User: The target is a MurR/RpiR family transcriptional regulator from an unclassified Carnobacterium.

Target sequence: MDLEALINQHYRELNESDLQILSYIIQNKEKCKGMTIIALAQETLTSKSTISRIVKKIVFSGYSEFKYSLKNAT

Starting minibinder: SLREIAERLAERVRRMSRRERRRAIRDLVYISAPKYGEVERKARRGARRLGLSRDEFRRVSALAIHHLVFFGSDEIRREIKEAREEARQ

Computed backbone of the complex, before any changes:
Amino acid sequence: MDLEALINQHYRELNESDLQILSYIIQNKEKCKGMTIIALAQETLTSKSTISRIVKKIVFSGYSEFKYSLKNAT
Amino acid sequence: SLREIAERLAERVRRMSRRERRRAIRDLVYISAPKYGEVERKARRGARRLGLSRDEFRRVSALAIHHLVFFGSDEIRREIKEAREEARQ
């Protein structure tokens, strides 16, 4: 699954903060593959609940599914 | 809206020559960062040209970079990463 394409597909539903966080993830994919939701929240200066909401907007059930997808997308 | 302005700006940047694009990306990253002394003249000129406040243009610049990250080529993403690393120093 291509994360950039998925973000593109749901772009209208993403607010400015969502875009900032997803931009960080795209720019740091390898680093993010090893991050817990807490670590990612700290790196992006946000909360676990915000991360969870964002991944659900791009149609994952939660961070675990998103992280699994990120690891397998290359 | 600011998002529409940012989208048009990002598309213009995508069409630039490699040299012009690299500089435009660097400027947008610096304008949107907390530290922007040298590029302030460019930022004020850009804001005035678009009918935006300086703060609005900072936000537009950040949104344009995000758009380039999502819709740009891998080369554009590398240019953005390099500019962000430079701006952090």

Advisor: All structures and binding effects discussed here are predicted by computation, not measured in a laboratory.

User: What does the first trial, Lys81→Asn in the binder's fifth helix, do?

Advisor: The starting design has no reliable placement on the target, so Lys81 has no identifiable partner. The variant ranks lower and is dropped. Its placement is also uncertain, leaving no contacts to explain why.

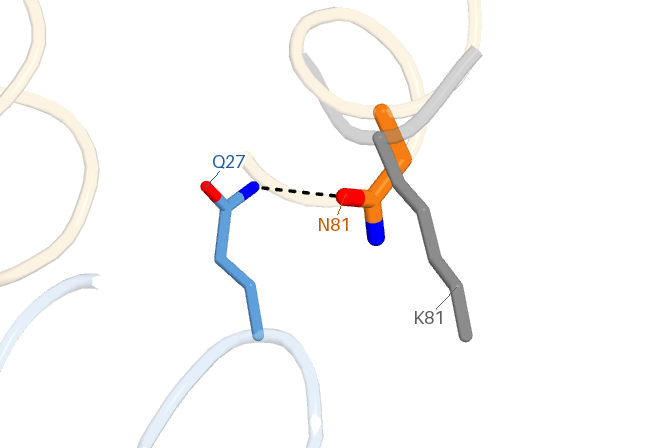
Lys81→Asn near the target's Gln27, with the old side chain gray, the new one orange and target residues blue. Dashes in these pictures mark polar contacts in a single prediction; some don't hold up in repeat predictions, and the text doesn't count them.

User: What about Phe70→Leu, in helix 4?

Advisor: Phe70 likewise has no dependable contacts. Predicted affinity is higher, and this becomes the current lead. The binder now settles into place, with Leu70 against the target's Ile7, Leu22 and Ser23. A smaller, branched side chain may fit this largely hydrophobic patch better than a rigid ring.

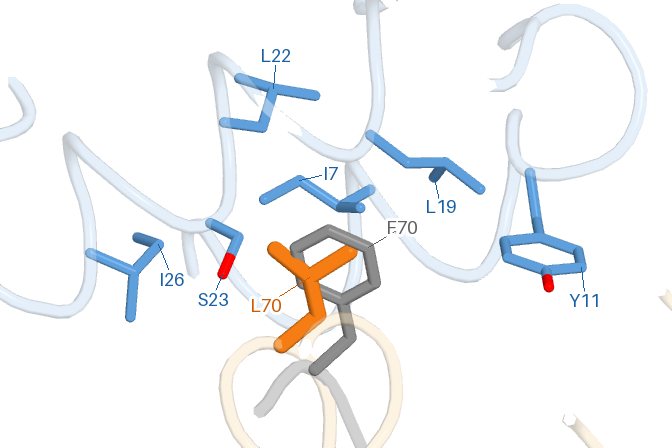
Phe70→Leu among the target's Ile7, Tyr11, Leu19, Leu22, Ser23 and Ile26.

User: And Arg12→Glu, in helix 1?

Advisor: The binder's Arg12 makes no lasting contact with the target. Computed binding goes down, and the placement turns uncertain again. The charge reversal may act indirectly.

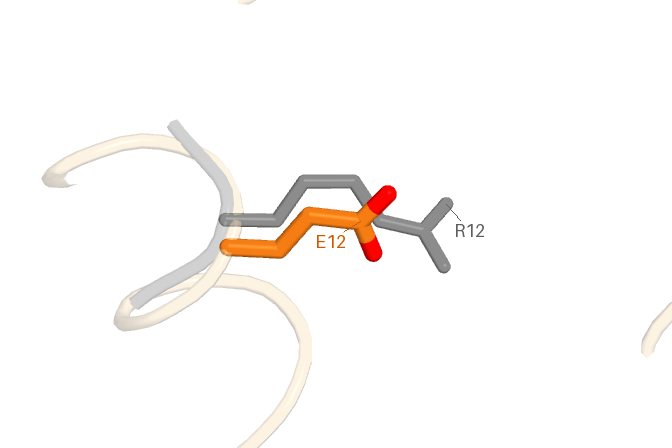
Arg12→Glu, with no target residue close enough to show.

User: How do Val60→Ala and His66→Tyr fare together?

Advisor: Both sit in helix 4. Val60 has no regular partner, while His66 rests against the target's Gln20 and Ser23, hydrogen-bonding to the latter. The pair is superior by the score and joins Leu70 in the current lead. Ala60 still has no partner. Tyr66 gives up the hydrogen bond but adds the target's Leu19 to its packing, and Leu70 reaches the target's Ile26. Broader packing may help, though neither mutation can be credited alone.

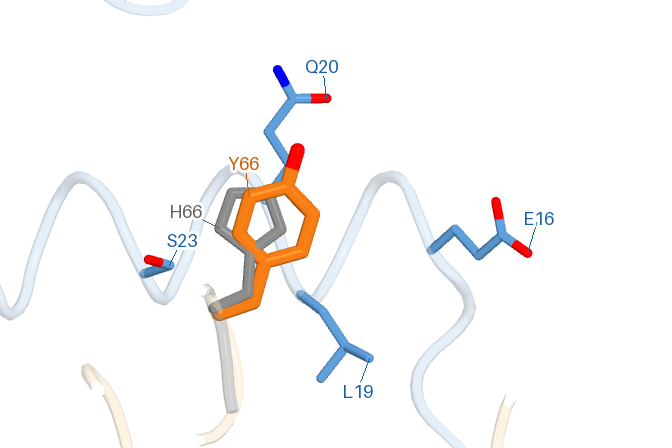
His66→Tyr beside the target's Glu16, Leu19, Gln20 and Ser23.

User: What happens with Arg3→Glu plus Arg59→Lys?

Advisor: Arg3, in helix 1, hydrogen-bonds to the backbone of the target's Tyr11 and Leu14 and lies against Tyr11. Arg59, in helix 4, forms a salt bridge with the target's Glu16. Predicted affinity is far lower, and the binder has no clear placement. Glutamate cannot donate arginine's hydrogen bonds, and lysine keeps the charge with less reach, so either could be responsible.

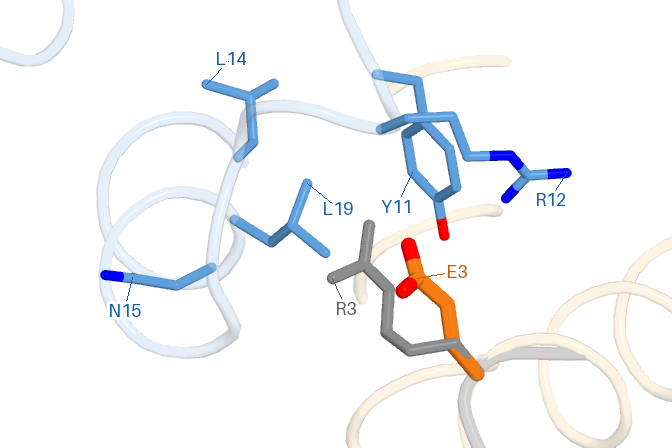
Arg3→Glu laid onto the earlier pose, near the target's Tyr11, Arg12, Leu14, Asn15 and Leu19.

User: What does Arg12→Glu do in the current lead?

Advisor: The binder's Arg12 still has no consistent target contact. This time the variant ranks far lower. Glu12 has none either, but Arg3 stops packing against the target's Tyr11. Two setbacks suggest that this charge matters indirectly, perhaps by positioning helix 1.

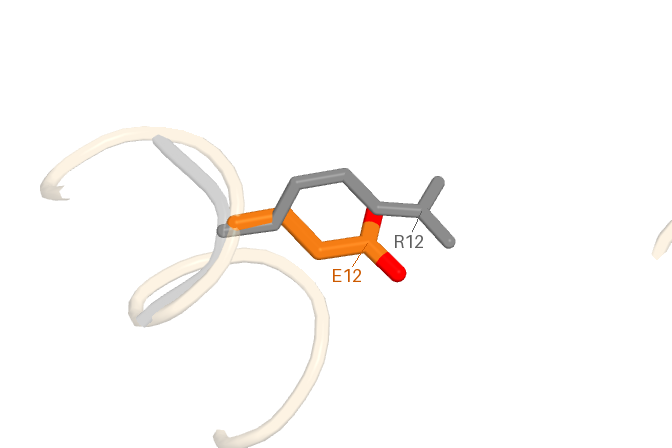
Arg12→Glu, with no target residue within drawing range.

User: And Asp74→Glu, in helix 5?

Advisor: Asp74 does not consistently touch the target. Computed binding is about the same, so the current lead stays. Glu74 finds no partner either, which probably explains why the extra length matters little.

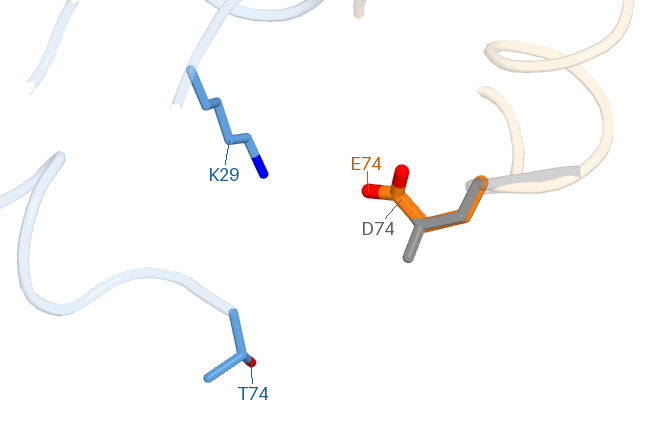
Asp74→Glu near the target's Lys29 and Thr74.

User: How about His67→Leu?

Advisor: His67, in helix 4, leans on the target's Tyr11. The mutation is inferior by the score. Leu67 keeps that contact, Arg3 gains a hydrogen bond to Tyr11, and the binder's Leu63 and Leu70 pick up the target's Leu19. Those gains do not explain the decline, though a polar ring may suit the tyrosine better.

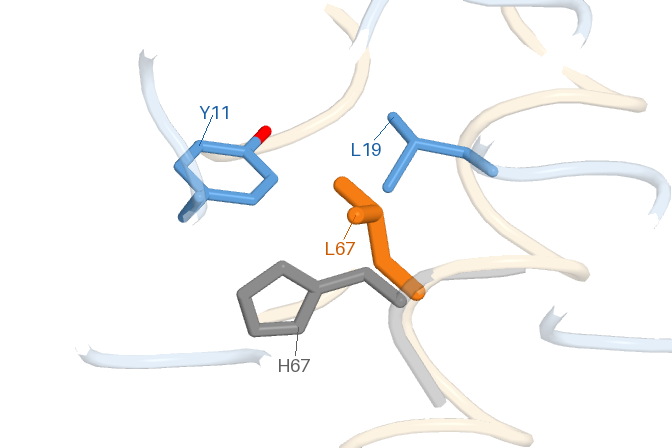
His67→Leu beside the target's Tyr11 and Leu19.

User: What comes of Ile80→Val?

Advisor: Ile80, in helix 5, only grazes the target's Gln27. Computed binding goes down sharply. Val80 grazes the same residue, so the contacts offer no explanation.

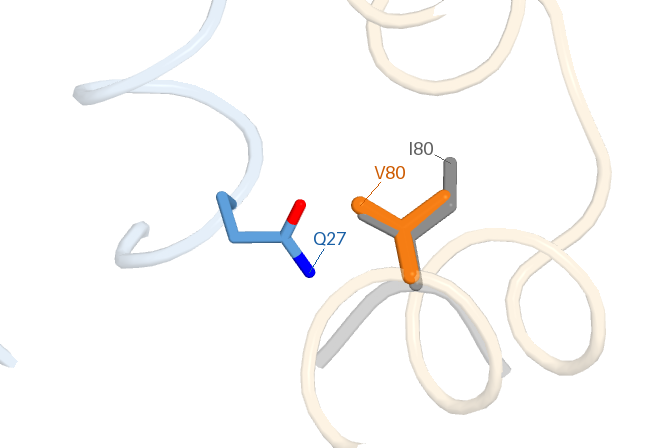
Ile80→Val near the target's Gln27.

User: And Ile80→Ser?

Advisor: Starting from that same light touch on Gln27, predicted affinity is lower, though the drop is smaller than with valine. Ser80 still brushes Gln27, the binder's Arg84 gains a hydrogen bond to it, and Arg3 loses its packing on the target's Tyr11. Isoleucine may support the binder's own fold, but size alone cannot explain why serine costs less.

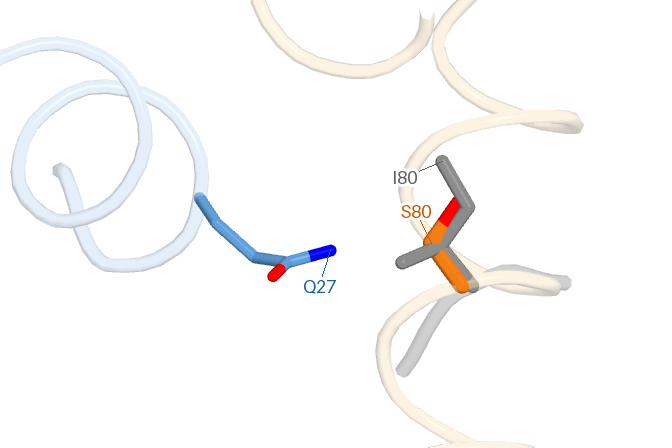
Ile80→Ser near the target's Gln27.

User: What about Arg59→Ala with Leu63→Ile?

Advisor: Both helix 4 residues meet the target's Glu16, Arg59 through its salt bridge and Leu63 through packing. The pair ranks lower. Ile63 keeps the packing, but Ala59 has no stable contact. The missing charge pair is a plausible cause, although isoleucine's different branching could contribute.

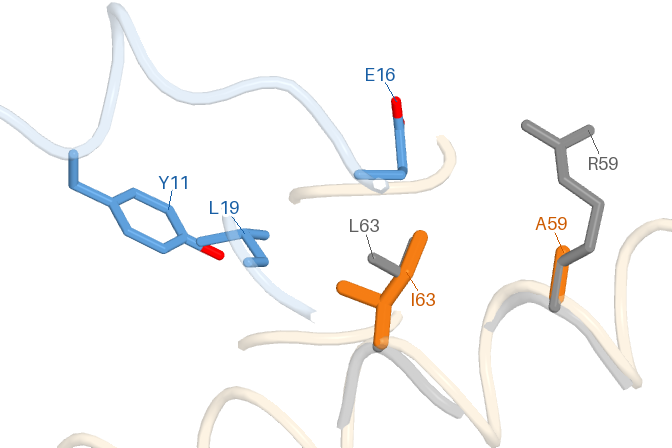
Arg59→Ala and Leu63→Ile near the target's Tyr11, Glu16 and Leu19.

User: How does Phe71→Leu turn out?

Advisor: Phe71, in helix 4, spreads across the target's Glu4, Ile7, Asn8 and Tyr11. The variant is far inferior by the score and has no trustworthy placement. This version of the binder may depend on the ring's broad contact.

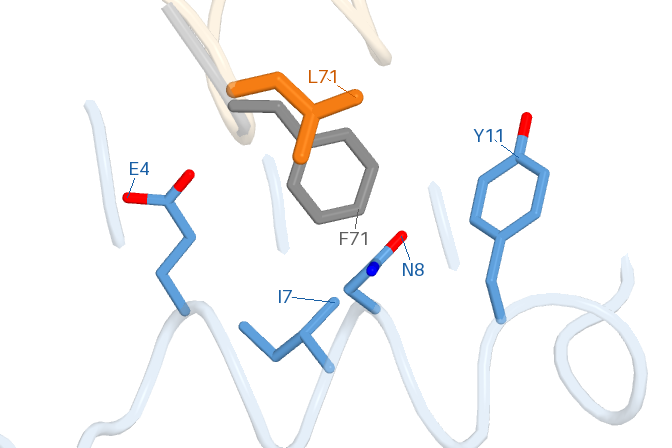
Phe71→Leu laid onto the earlier pose, near the target's Glu4, Ile7, Asn8 and Tyr11.

User: And Pro34→Gly?

Advisor: Pro34 lies in a binder loop with no persistent target contact. Computed binding goes up, and Gly34 enters the current lead. It has no such contact either, so the benefit is presumably indirect: a more flexible loop might let the helices settle differently.

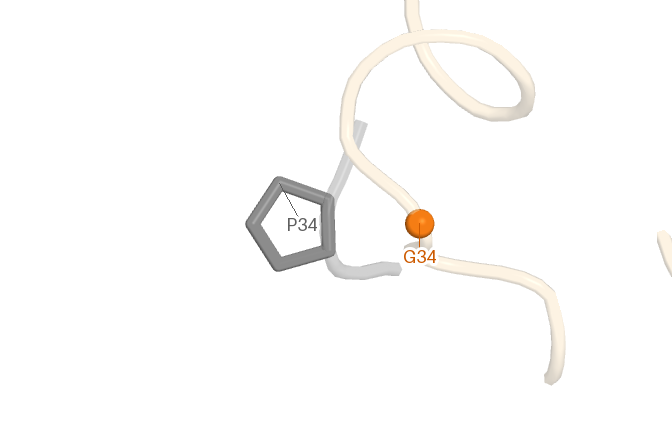
Pro34→Gly, with no target residue near enough to draw.

User: What does Tyr66→Ser do?

Advisor: Tyr66 covers the target's Leu19, Gln20 and Ser23. With serine, predicted affinity is much lower. Ser66 hardly reaches those three. Leu70 gains the target's Leu19, and the binder's Lys81 and Arg84 hydrogen-bond to the target's Gln27, but these apparently cannot replace the ring's packing.

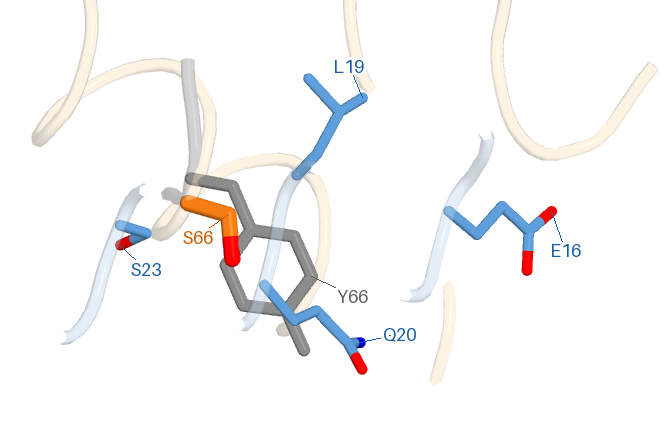
Tyr66→Ser beside the target's Glu16, Leu19, Gln20 and Ser23.

User: What about Phe71→Leu with Gly34 in place?

Advisor: Phe71 still contacts the target's Glu4, Ile7, Asn8 and Tyr11. Now the mutation ranks higher and is kept in the current lead. Leu71 touches only Asn8 and Tyr11. His67 gains a hydrogen bond to Tyr11, and Leu70 packs against the target's Tyr11 and Leu19. Meanwhile Arg3 loses its packing on Tyr11, and the binder's Glu7 loses both packing and a hydrogen bond there. Only Gly34 distinguishes this trial from the earlier attempt, so the loop may permit a rearrangement that suits leucine.

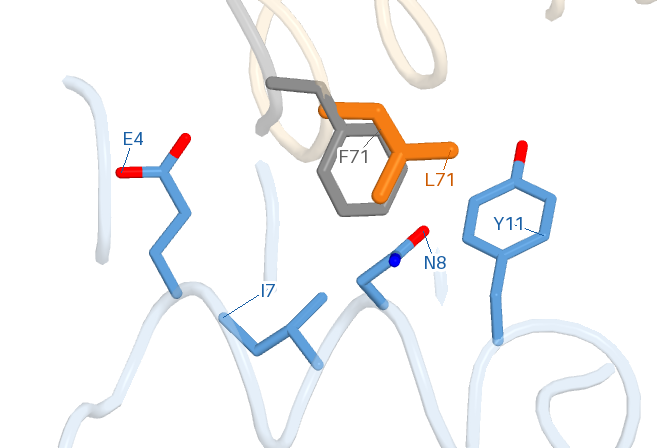
Phe71→Leu beside the target's Glu4, Ile7, Asn8 and Tyr11.

User: And Arg77→Val, in helix 5?

Advisor: Arg77 forms a salt bridge with the target's Glu4, packs against its Ile26 and makes a backbone hydrogen bond to its Gln27, while sitting near the target's positively charged Lys29. Computed binding goes down steeply. Val77 keeps only the backbone bond. The lost bridge and packing probably outweigh any relief from repulsion.

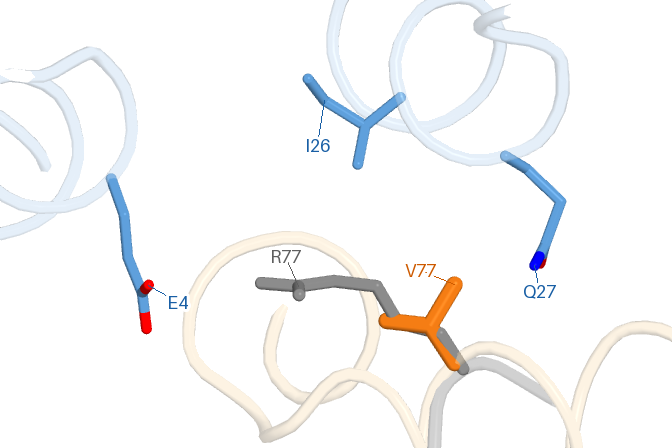
Arg77→Val near the target's Glu4, Ile26 and Gln27.

User: Which design is best overall, and what does this target want?

Advisor: The best carries Pro34→Gly, Val60→Ala, His66→Tyr, Phe70→Leu and Phe71→Leu. It ranks far higher than the start and has a confidently predicted interface.

Final sequence: SLREIAERLAERVRRMSRRERRRAIRDLVYISAGKYGEVERKARRGARRLGLSRDEFRRASALAIYHLVLLGSDEIRREIKEAREEARQ

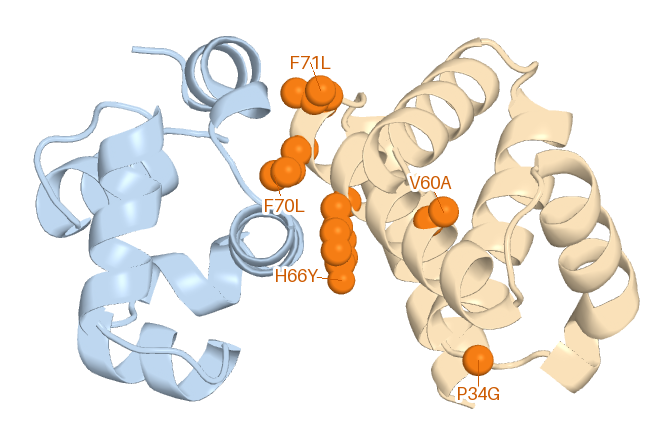
The final complex, with the target pale blue, the binder pale orange and the mutated side chains as orange spheres.

The predictions favor a hydrophobic center on the binder's helix 4. Leucine at 70 fits among the target's Ile7, Tyr11, Leu19, Leu22, Ser23 and Ile26, with the binder's Val69 alongside. Position 66 prefers tyrosine's large ring over the target's Leu19, Gln20 and Ser23. Histidine at 67 and leucine at 71 meet the target's Tyr11, though that leucine is favored only with Gly34.

Around this center, the predictions favor long, positive side chains: Arg77 for the target's Glu4 and, on evidence from paired mutations, Arg59 for its Glu16 and Arg3 for its Tyr11 and Leu14 backbone. The binder's Lys81 and Arg84 add hydrogen bonds to the target's Gln27.

They disfavor shortening the binder's Tyr66 or Arg77, swapping His67 for leucine, and, despite little direct contact, reversing the charge of its Arg12 or shrinking Ile80.